# Side-chain substitutions in an antibody Fv against a DUF4325 domain-containing protein

Target, a DUF4325 domain-containing protein from Alphaproteobacteria (possibly one domain of it): MKIDLGSLTDSRAQSISGHERGVHARVEFRLDDLDRLDEVVEVVVPDHVKAIATSFFQGMFSKSVQAFGSKDAFLKHYKFLAQPLVVEQILKGVERSLTRRNGSAFER

Starting antibody Fv: VH: EVQLVESGAEVKKPGSSVKVSCKASGYTFGDYALHWVRQAPGQGLEWMGGINIFFGKAYYAQKFQGRVTITADESTSTAYMELSSLRSEDTAVYYCARVLEPTPSGMAVWGQGTTVTVSS VL: QSALTQPASVSGSLGQSVTISCTGTSSDIGRYNMVSWYQQHPGKAPNLMIYESNRASGVSNRFSGSKSGNTASLTISGLQAEDEADYYCSSLVGVGVTVFGGGTKLTVL

Here is the predicted structure of the unmutated complex.
């Protein structure tokens, strides 16, 4: 199963940001359904996208990260195909989503 | 009341293009996806594509890739479907349809249909 | 490639029940919980009847939808003359990508 984050922006945009845009992306790709699949979900970030803001990651994925309960479980299910710098931003987003689970679950 | 009103019937020659409009009213246009579905005489429903207006992202059935373009104009609350390189088998009724909810969902509101006839 | 298979026709007598099947060829139905059913009378636009096993607003409780594995089913109980129509299933088969079944003509005897 493959989803492409490049579809969320024009081909000139070098970043994806916005918590509300993350929430809309979650709905568009139906991540609630994808979380329940027994197969790996590949998430493509095309090379022209150089940054993914933590706010966007949390809007789209924080519910999934919290449902899987750990970084390792989440990343076994969601495989990110992205440039190394973008992967680092994603990993920070996962860690922050697990930290927020301990504090508050409310999202914007 | 939610409504979708399509443009009038068209008669086209083979090789030309057609652009069908779908004017939406009664709801926030950018919050709901729109789809285009066609039906040739005596045939079943065929999904052509759709658009997520919030992202400005169109999706197409593989069969129509390269021949169909789906767009939306938020300022006029109008979606468009343009089909190029028309052939006789493109003779059909063309529907626009809105999803039930702001999530990928069933097509709850349908336009009246636009008859496109392709003949020489 | 991915297509939803429906029987070309089904029939039933007034007052009886009928079930129309919709089968995915690649487990497409099983990945998303997104099967929808449409009724179409001649010369009219399709009408949404069932979405994700829920009845659309105003649809009689004689109509019900279910899913098992790669097969979705529409069941119409207490058949009435106005139920005579074409019925289509649809499913989400990829991000932003929908497919219709070939349609089933229901004849009420």

All structures and binding effects described here were inferred by computation, not observed in experiments. Antibody residues carry H: or L: for the heavy or light chain, and target residues have no prefix. Numbering runs sequentially along each chain, without a standard antibody scheme.

The site was largely helical, with loop and strand residues alongside. In the starting design, CDR-H2 laid H:Phe54 and H:Phe55 against target Arg21 and His24, while H:Asn52 and H:Tyr59 hydrogen-bonded to Glu28. Target Arg30 met both chains, through H:Pro104, L:Met34 and a salt bridge with L:Glu52. The light chain also reached Met1, Phe29, Leu37 and Glu39.

Each round modified the working design, meaning the best design up to that point, and was compared with it.

## Round 1: H:Phe54Ile and L:Asp28Val

With H:Phe54Ile and L:Asp28Val in place, the target was predicted to be engaged worse than by the starting design. H:Phe54 had rested against Arg21 and His24, whereas L:Asp28 in CDR-L1 had no stable target contact. The variant could not be placed reliably. Branched isoleucine may have been a poor replacement for a flat ring, but the two effects were not separated.

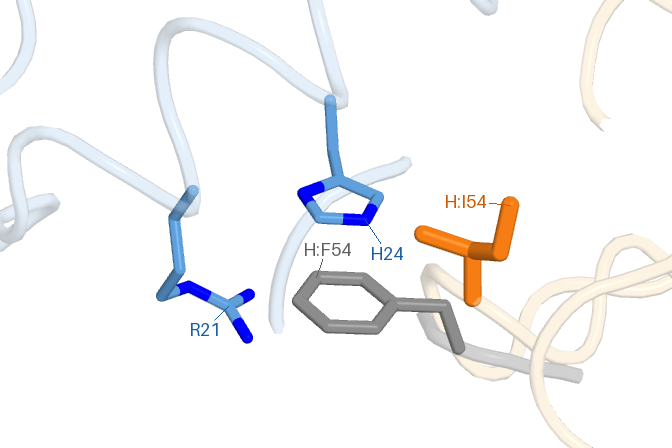
H:Phe54Ile near target Arg21 and His24, overlaid on the earlier pose, with the old side chain gray, the new one orange and target residues blue. Throughout, dashed lines are the polar contacts of just the one model drawn; a bond that most other predictions lack is treated as absent in the text.

## Round 2: H:Phe54Gln and L:Tyr32Asp

The modelled interaction of the variant carrying H:Phe54Gln and L:Tyr32Asp lost strength against the working design. Two aromatic rings were removed, one from Arg21 and His24 and the other, in CDR-L1, from Met1. No dependable pose emerged. Either loss could have mattered, and a charged aspartate would be an unlikely partner for nonpolar methionine.

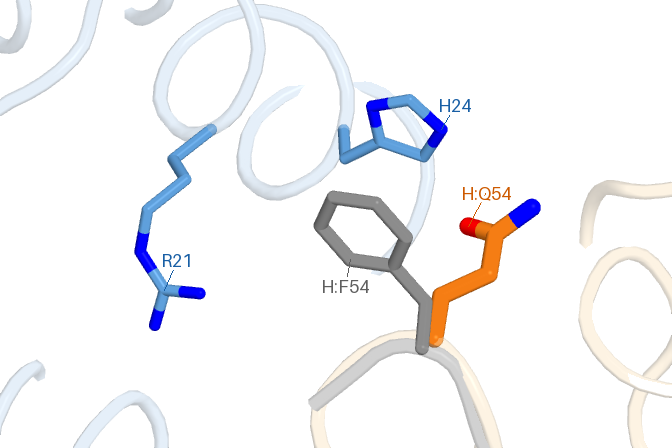
H:Phe54Gln beside target Arg21 and His24, overlaid on the earlier pose.

## Round 3: H:Phe55Leu

H:Phe55Leu, when placed in the working design, shifted predicted binding unfavorably. The phenylalanine had lain against Leu8, Arg21, His24 and Ala25, and the leucine's contacts were uncertain. Since leucine is also hydrophobic, the result suggested that this patch needed the size or shape of the ring as well.

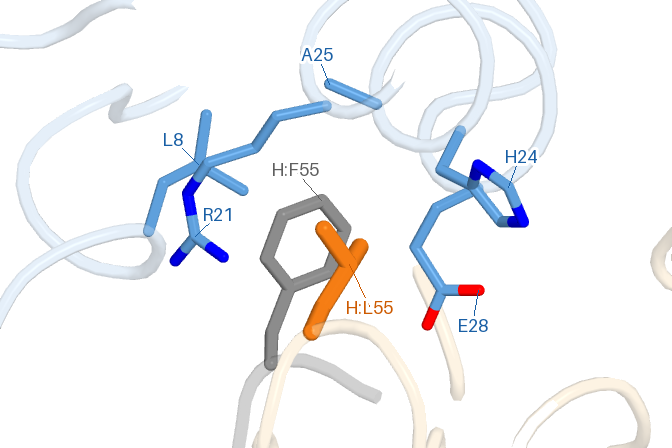
H:Phe55Leu among target Leu8, Arg21, His24, Ala25 and Glu28.

## Round 4: H:Tyr59Phe

With H:Tyr59Phe in place, computed engagement of the target was poorer. The substitution kept the ring and removed only the hydroxyl, the group suited to donating a hydrogen bond to Glu28. Loss of that bond was the simplest explanation, although no reliable structure was available to confirm it.

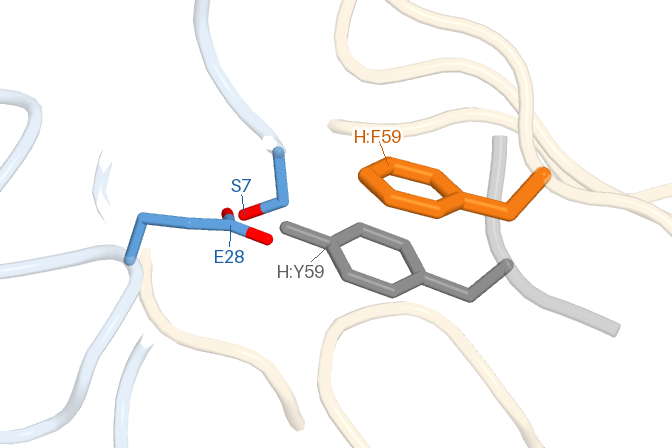
H:Tyr59Phe with target Ser7 and Glu28.

## Round 5: L:Arg31Leu and L:Met34Tyr

The variant with L:Arg31Leu and L:Met34Tyr made a weaker predicted interaction than the working design. In CDR-L1, L:Arg31 had touched Leu37 and formed a salt bridge with Glu39, while L:Met34 had leaned on Arg30. The new arrangement was unresolved. Leucine cannot supply the charge, and tyrosine is bulkier and stiffer than methionine, so either might have been responsible.

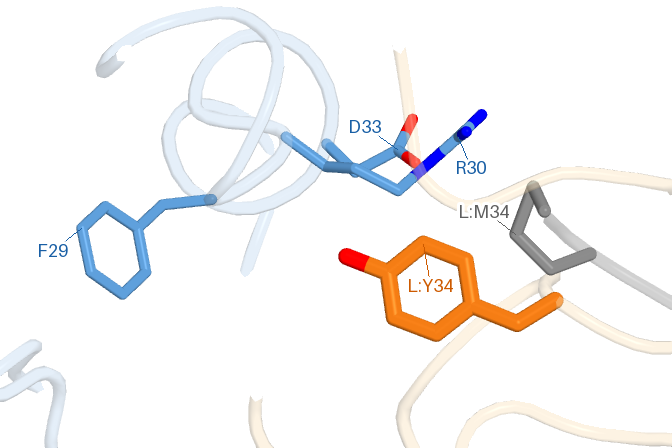
L:Met34Tyr near target Phe29, Arg30 and Asp33.

## Round 6: H:Phe54Asn

H:Phe54Asn, introduced alone, moved predicted binding in the unfavorable direction. The variant had no trustworthy pose, but a small polar amide would be expected to cover less of Arg21 and His24 than the ring had. This single change supported the reading that losing H:Phe54 had contributed in rounds 1 and 2.

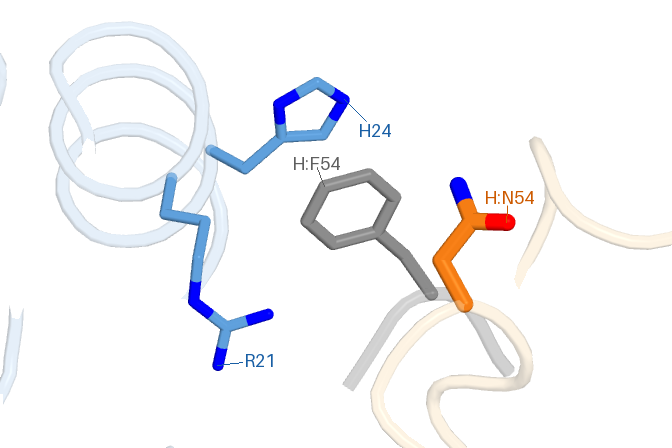
H:Phe54Asn beside target Arg21 and His24, overlaid on the earlier pose.

## Round 7: L:Arg31His and L:Val95Leu

With L:Arg31His and L:Val95Leu in place, the target was expected to be held less well. Histidine, shorter than arginine and mostly neutral, probably could not maintain the Glu39 salt bridge. In CDR-L3, L:Val95 had sat against Phe29, where a longer leucine might have fitted differently. The geometry was uncertain, and neither substitution could be singled out.

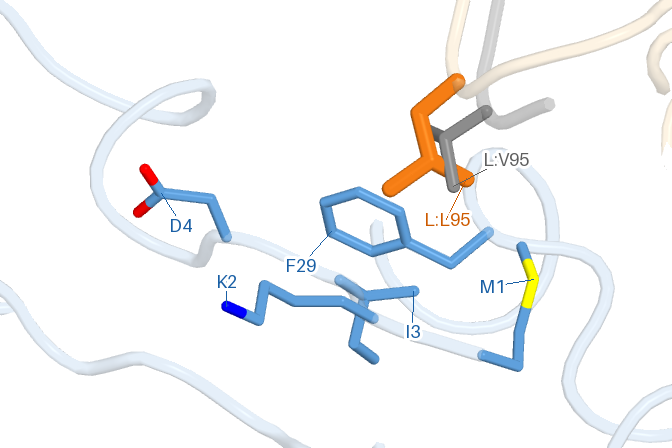
L:Val95Leu with target Phe29 and the segment from Met1 to Asp4.

## Round 8: H:Phe55Asn

The interaction made by the H:Phe55Asn variant lost predicted strength. Its contacts could not be assigned, but asparagine offers little nonpolar surface to Leu8 and Ala25. Together with the leucine result, this pointed to a preference for a large aromatic side chain. The starting design remained the working design.

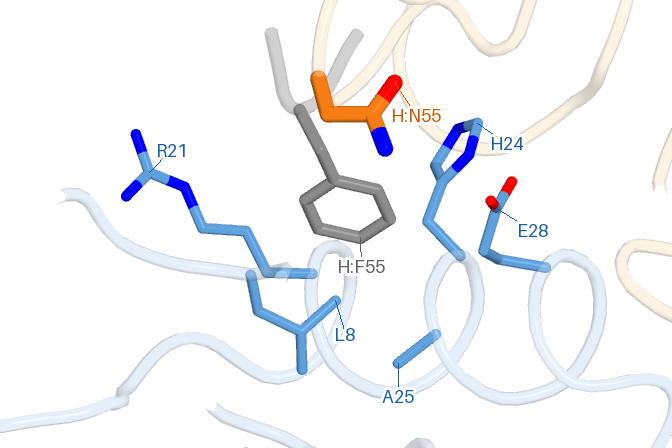
H:Phe55Asn among target Leu8, Arg21, His24, Ala25 and Glu28.

## Round 9: H:Pro102Gly

H:Pro102Gly, when placed in the working design, shifted predicted binding favorably and was carried forward. Both residues only grazed Val27 from CDR-H3, so the local contact did not explain the gain.

Elsewhere, L:Tyr32 gained contact with Leu37 and L:Val95 with Glu28, while H:Asp31 came near the like-charged Glu20. H:Lys57 left Ser7, and H:Pro104 lost its Glu28 contact and its backbone hydrogen bond to Arg30. Proline restricts the backbone and glycine frees it, so the loop may have let the interface settle differently.

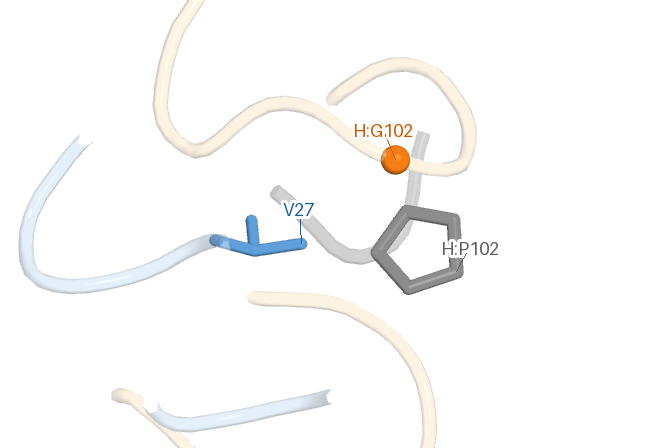
H:Pro102Gly near target Val27, with the old binder overlaid on the new pose.

## Round 10: H:Ala33Asn

With H:Ala33Asn in place, the target was predicted to be engaged better, and the substitution was kept. The CDR-H1 alanine had made no lasting contact, whereas asparagine hydrogen-bonded to Glu28. Its amide plausibly helped by giving the carboxylate another donor. The salt bridge from L:Glu52 to Arg30, seen at the start, registered again, and L:Val95 lost its contact with Glu28.

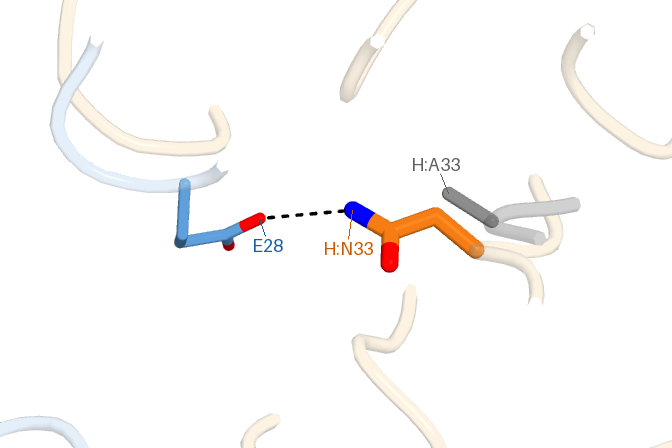
H:Ala33Asn beside target Glu28.

## Round 11: H:Gly30Ser and H:Thr103Tyr

The variant carrying H:Gly30Ser and H:Thr103Tyr gained greatly in predicted strength and became the working design. Direct contacts offered little explanation. Position H:30 in CDR-H1 still had no steady partner, and H:Tyr103 in CDR-H3 only brushed Val27 and Arg30, as threonine had.

In the light chain, however, L:Arg31 gained packing against Met1 and Leu37, and L:Tyr32 against Arg30. The benefit may therefore have been indirect, and it could be credited only to the pair.

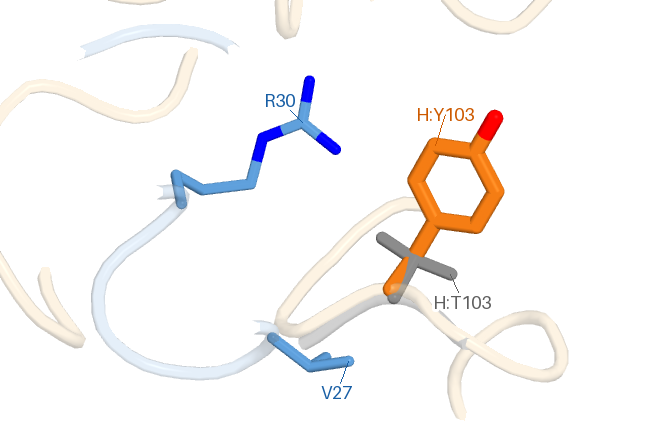
H:Thr103Tyr near target Val27 and Arg30.

## Round 12: H:Pro104Asn and L:Met34Tyr

H:Pro104Asn and L:Met34Tyr, when placed in the working design, shifted computed binding sharply for the worse. Both original residues had pressed against Arg30, and the variant gave no reliable pose. The enclosure around that arginine may have been disrupted. L:Met34Tyr had also featured in round 5, but neither round isolated it.

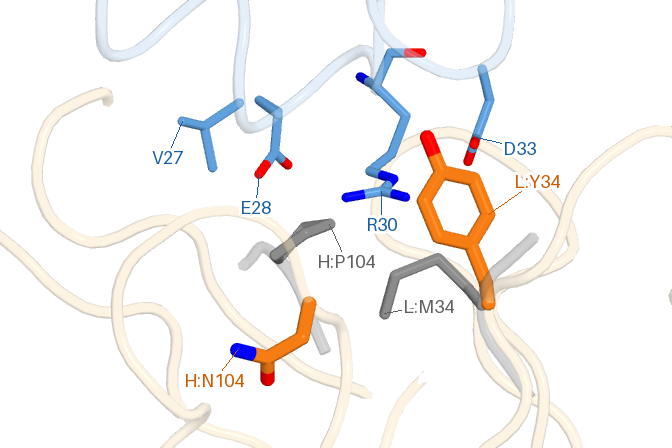
L:Met34Tyr and H:Pro104Asn with target Val27, Glu28, Arg30 and Asp33, overlaid on the earlier pose.

## Round 13: L:Asn33Glu

With L:Asn33Glu in place, the target was predicted to be engaged about as well as by the working design, which was left unchanged. This CDR-L1 position retained its backbone hydrogen bond to target Asp33, perhaps explaining the tolerance. The glutamate also packed against Asp33, and H:Tyr59 against Glu28, while L:Met34 lost contact with Arg30.

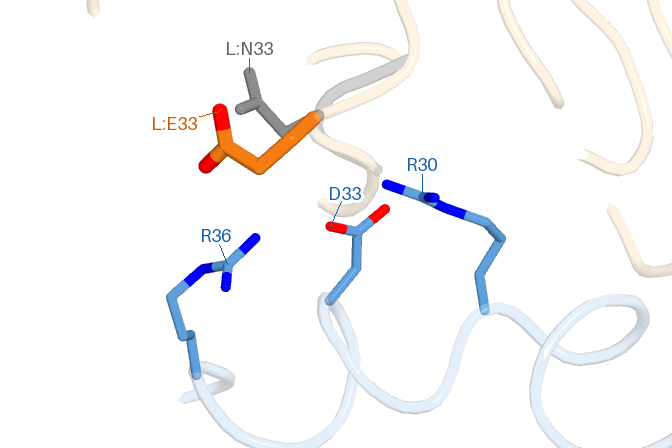
L:Asn33Glu near target Arg30, Asp33 and Arg36.

## Round 14: H:Gly102Asp and L:Arg31Gly

The variant with H:Gly102Asp and L:Arg31Gly made a far weaker modelled interaction. Glycine at L:31 removed the side chain that had reached Met1, Leu37 and Glu39. Aspartate at H:102 added charge where glycine had skimmed nonpolar Val27. Both were plausible costs, but the pose was uncertain and their shares unknown.

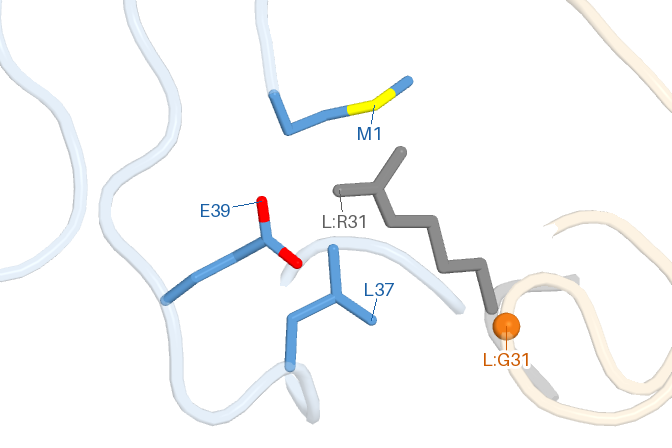
L:Arg31Gly with target Met1, Leu37 and Glu39, overlaid on the earlier pose.

## Round 15: H:Asn33Lys and H:Phe55Thr

H:Asn33Lys and H:Phe55Thr together caused a large unfavorable shift in predicted binding. They replaced a hydrogen-bond partner of Glu28 and the ring covering Leu8, Arg21, His24 and Ala25. Lysine could in principle pair with glutamate, but no dependable pose showed this. Loss of the ring probably contributed, given rounds 3 and 8.

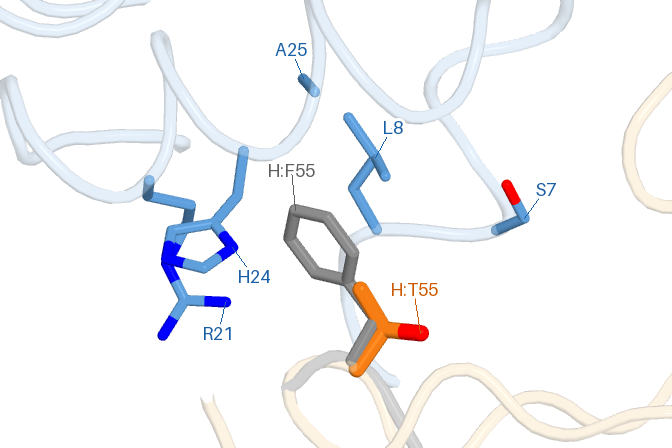
H:Phe55Thr among target Ser7, Leu8, Arg21, His24 and Ala25, overlaid on the earlier pose.

## Round 16: L:Leu92Val

With L:Leu92Val in place, predicted engagement was far worse than with the working design. The CDR-L3 leucine had packed against Arg30, whereas valine made no stable target contact. L:Arg31 also lost touch with Leu37. Valine is similarly nonpolar but one carbon smaller, so reach appeared to be what mattered.

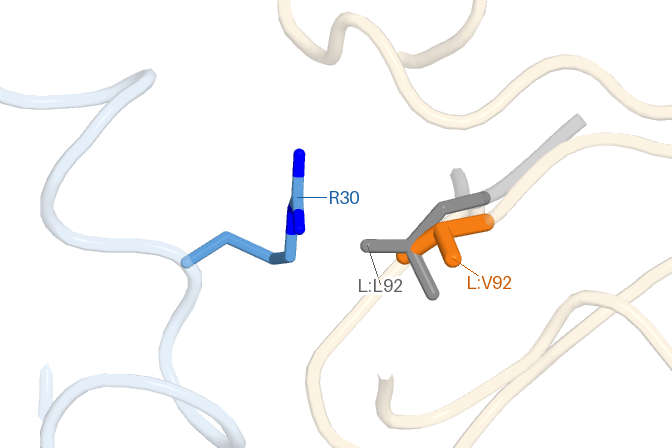
L:Leu92Val beside target Arg30.

## Round 17: H:Asn33His

The H:Asn33His variant lost a great deal of computed binding strength. Asparagine's hydrogen bond to Glu28 gave way to a marginal contact. Histidine can donate hydrogen bonds, but its larger ring probably could not present a donor at a suitable distance and angle.

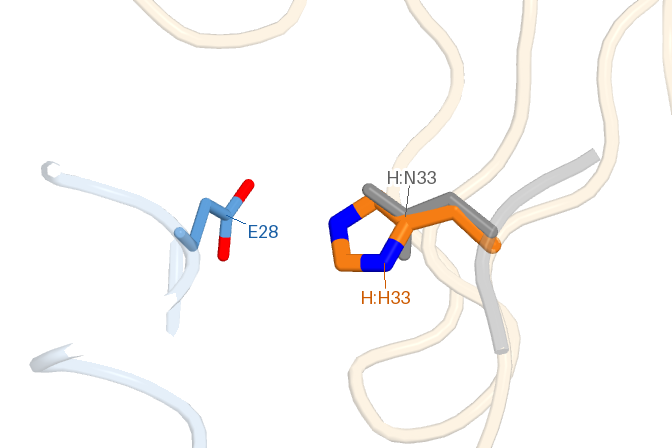
H:Asn33His beside target Glu28.

## Round 18: H:Phe55Gln and L:Asn33Tyr

H:Phe55Gln and L:Asn33Tyr, when placed in the working design, shifted predicted binding steeply downward. The new contacts could not be established. Removing the ring from the patch around Leu8 and His24 was again a likely cause. Position L:33, with its backbone bond to Asp33, had tolerated glutamate, but its tolerance of tyrosine remained unknown.

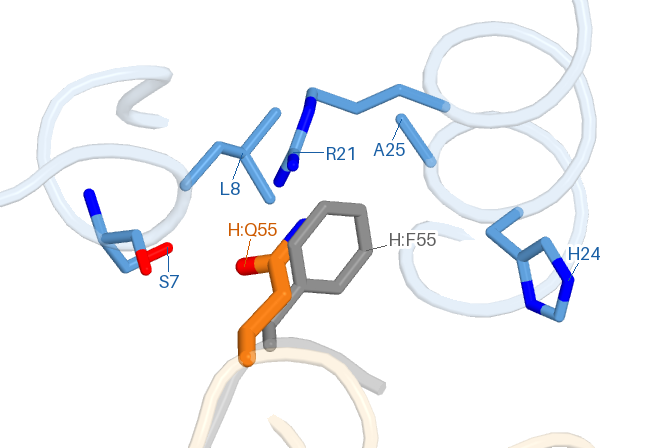
H:Phe55Gln among target Ser7, Leu8, Arg21, His24 and Ala25, overlaid on the earlier pose.

## The resulting design and the target's preferences

The best design overall came from round 11: VH: EVQLVESGAEVKKPGSSVKVSCKASGYTFSDYNLHWVRQAPGQGLEWMGGINIFFGKAYYAQKFQGRVTITADESTSTAYMELSSLRSEDTAVYYCARVLEGYPSGMAVWGQGTTVTVSS VL: QSALTQPASVSGSLGQSVTISCTGTSSDIGRYNMVSWYQQHPGKAPNLMIYESNRASGVSNRFSGSKSGNTASLTISGLQAEDEADYYCSSLVGVGVTVFGGGTKLTVL

It carried H:Gly30Ser, H:Ala33Asn, H:Pro102Gly and H:Thr103Tyr, and was predicted to bind far better than the starting design.

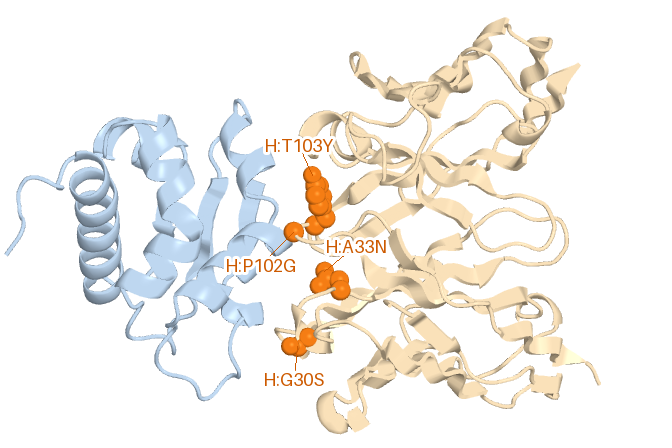
The whole final complex, with the target pale blue, the binder pale orange and side chains that differ from the start as orange spheres.

The predictions favored aromatic rings at H:54 and H:55 against the helical surface around Arg21 and His24. At Glu28 they favored well-placed neutral hydrogen-bond donors, supplied by H:Asn33, H:Asn52 and H:Tyr59. In CDR-H3 they preferred glycine to proline at H:102, and they favored H:Tyr103 jointly with H:Ser30 in CDR-H1.

The favored design surrounded Arg30 with H:Pro104, L:Tyr32, L:Met34 and L:Leu92, and met its charge with L:Glu52. A long, positive L:Arg31 spanned Met1, Leu37 and Glu39, although its importance was inferred only from paired substitutions.

The predictions argued against replacing either phenylalanine with an aliphatic or polar residue, removing the hydroxyl of H:Tyr59, putting histidine at H:33 or shortening L:Leu92. At this site, even conservative substitutions were disfavored when they gave up a side chain's shape, reach or hydrogen bond.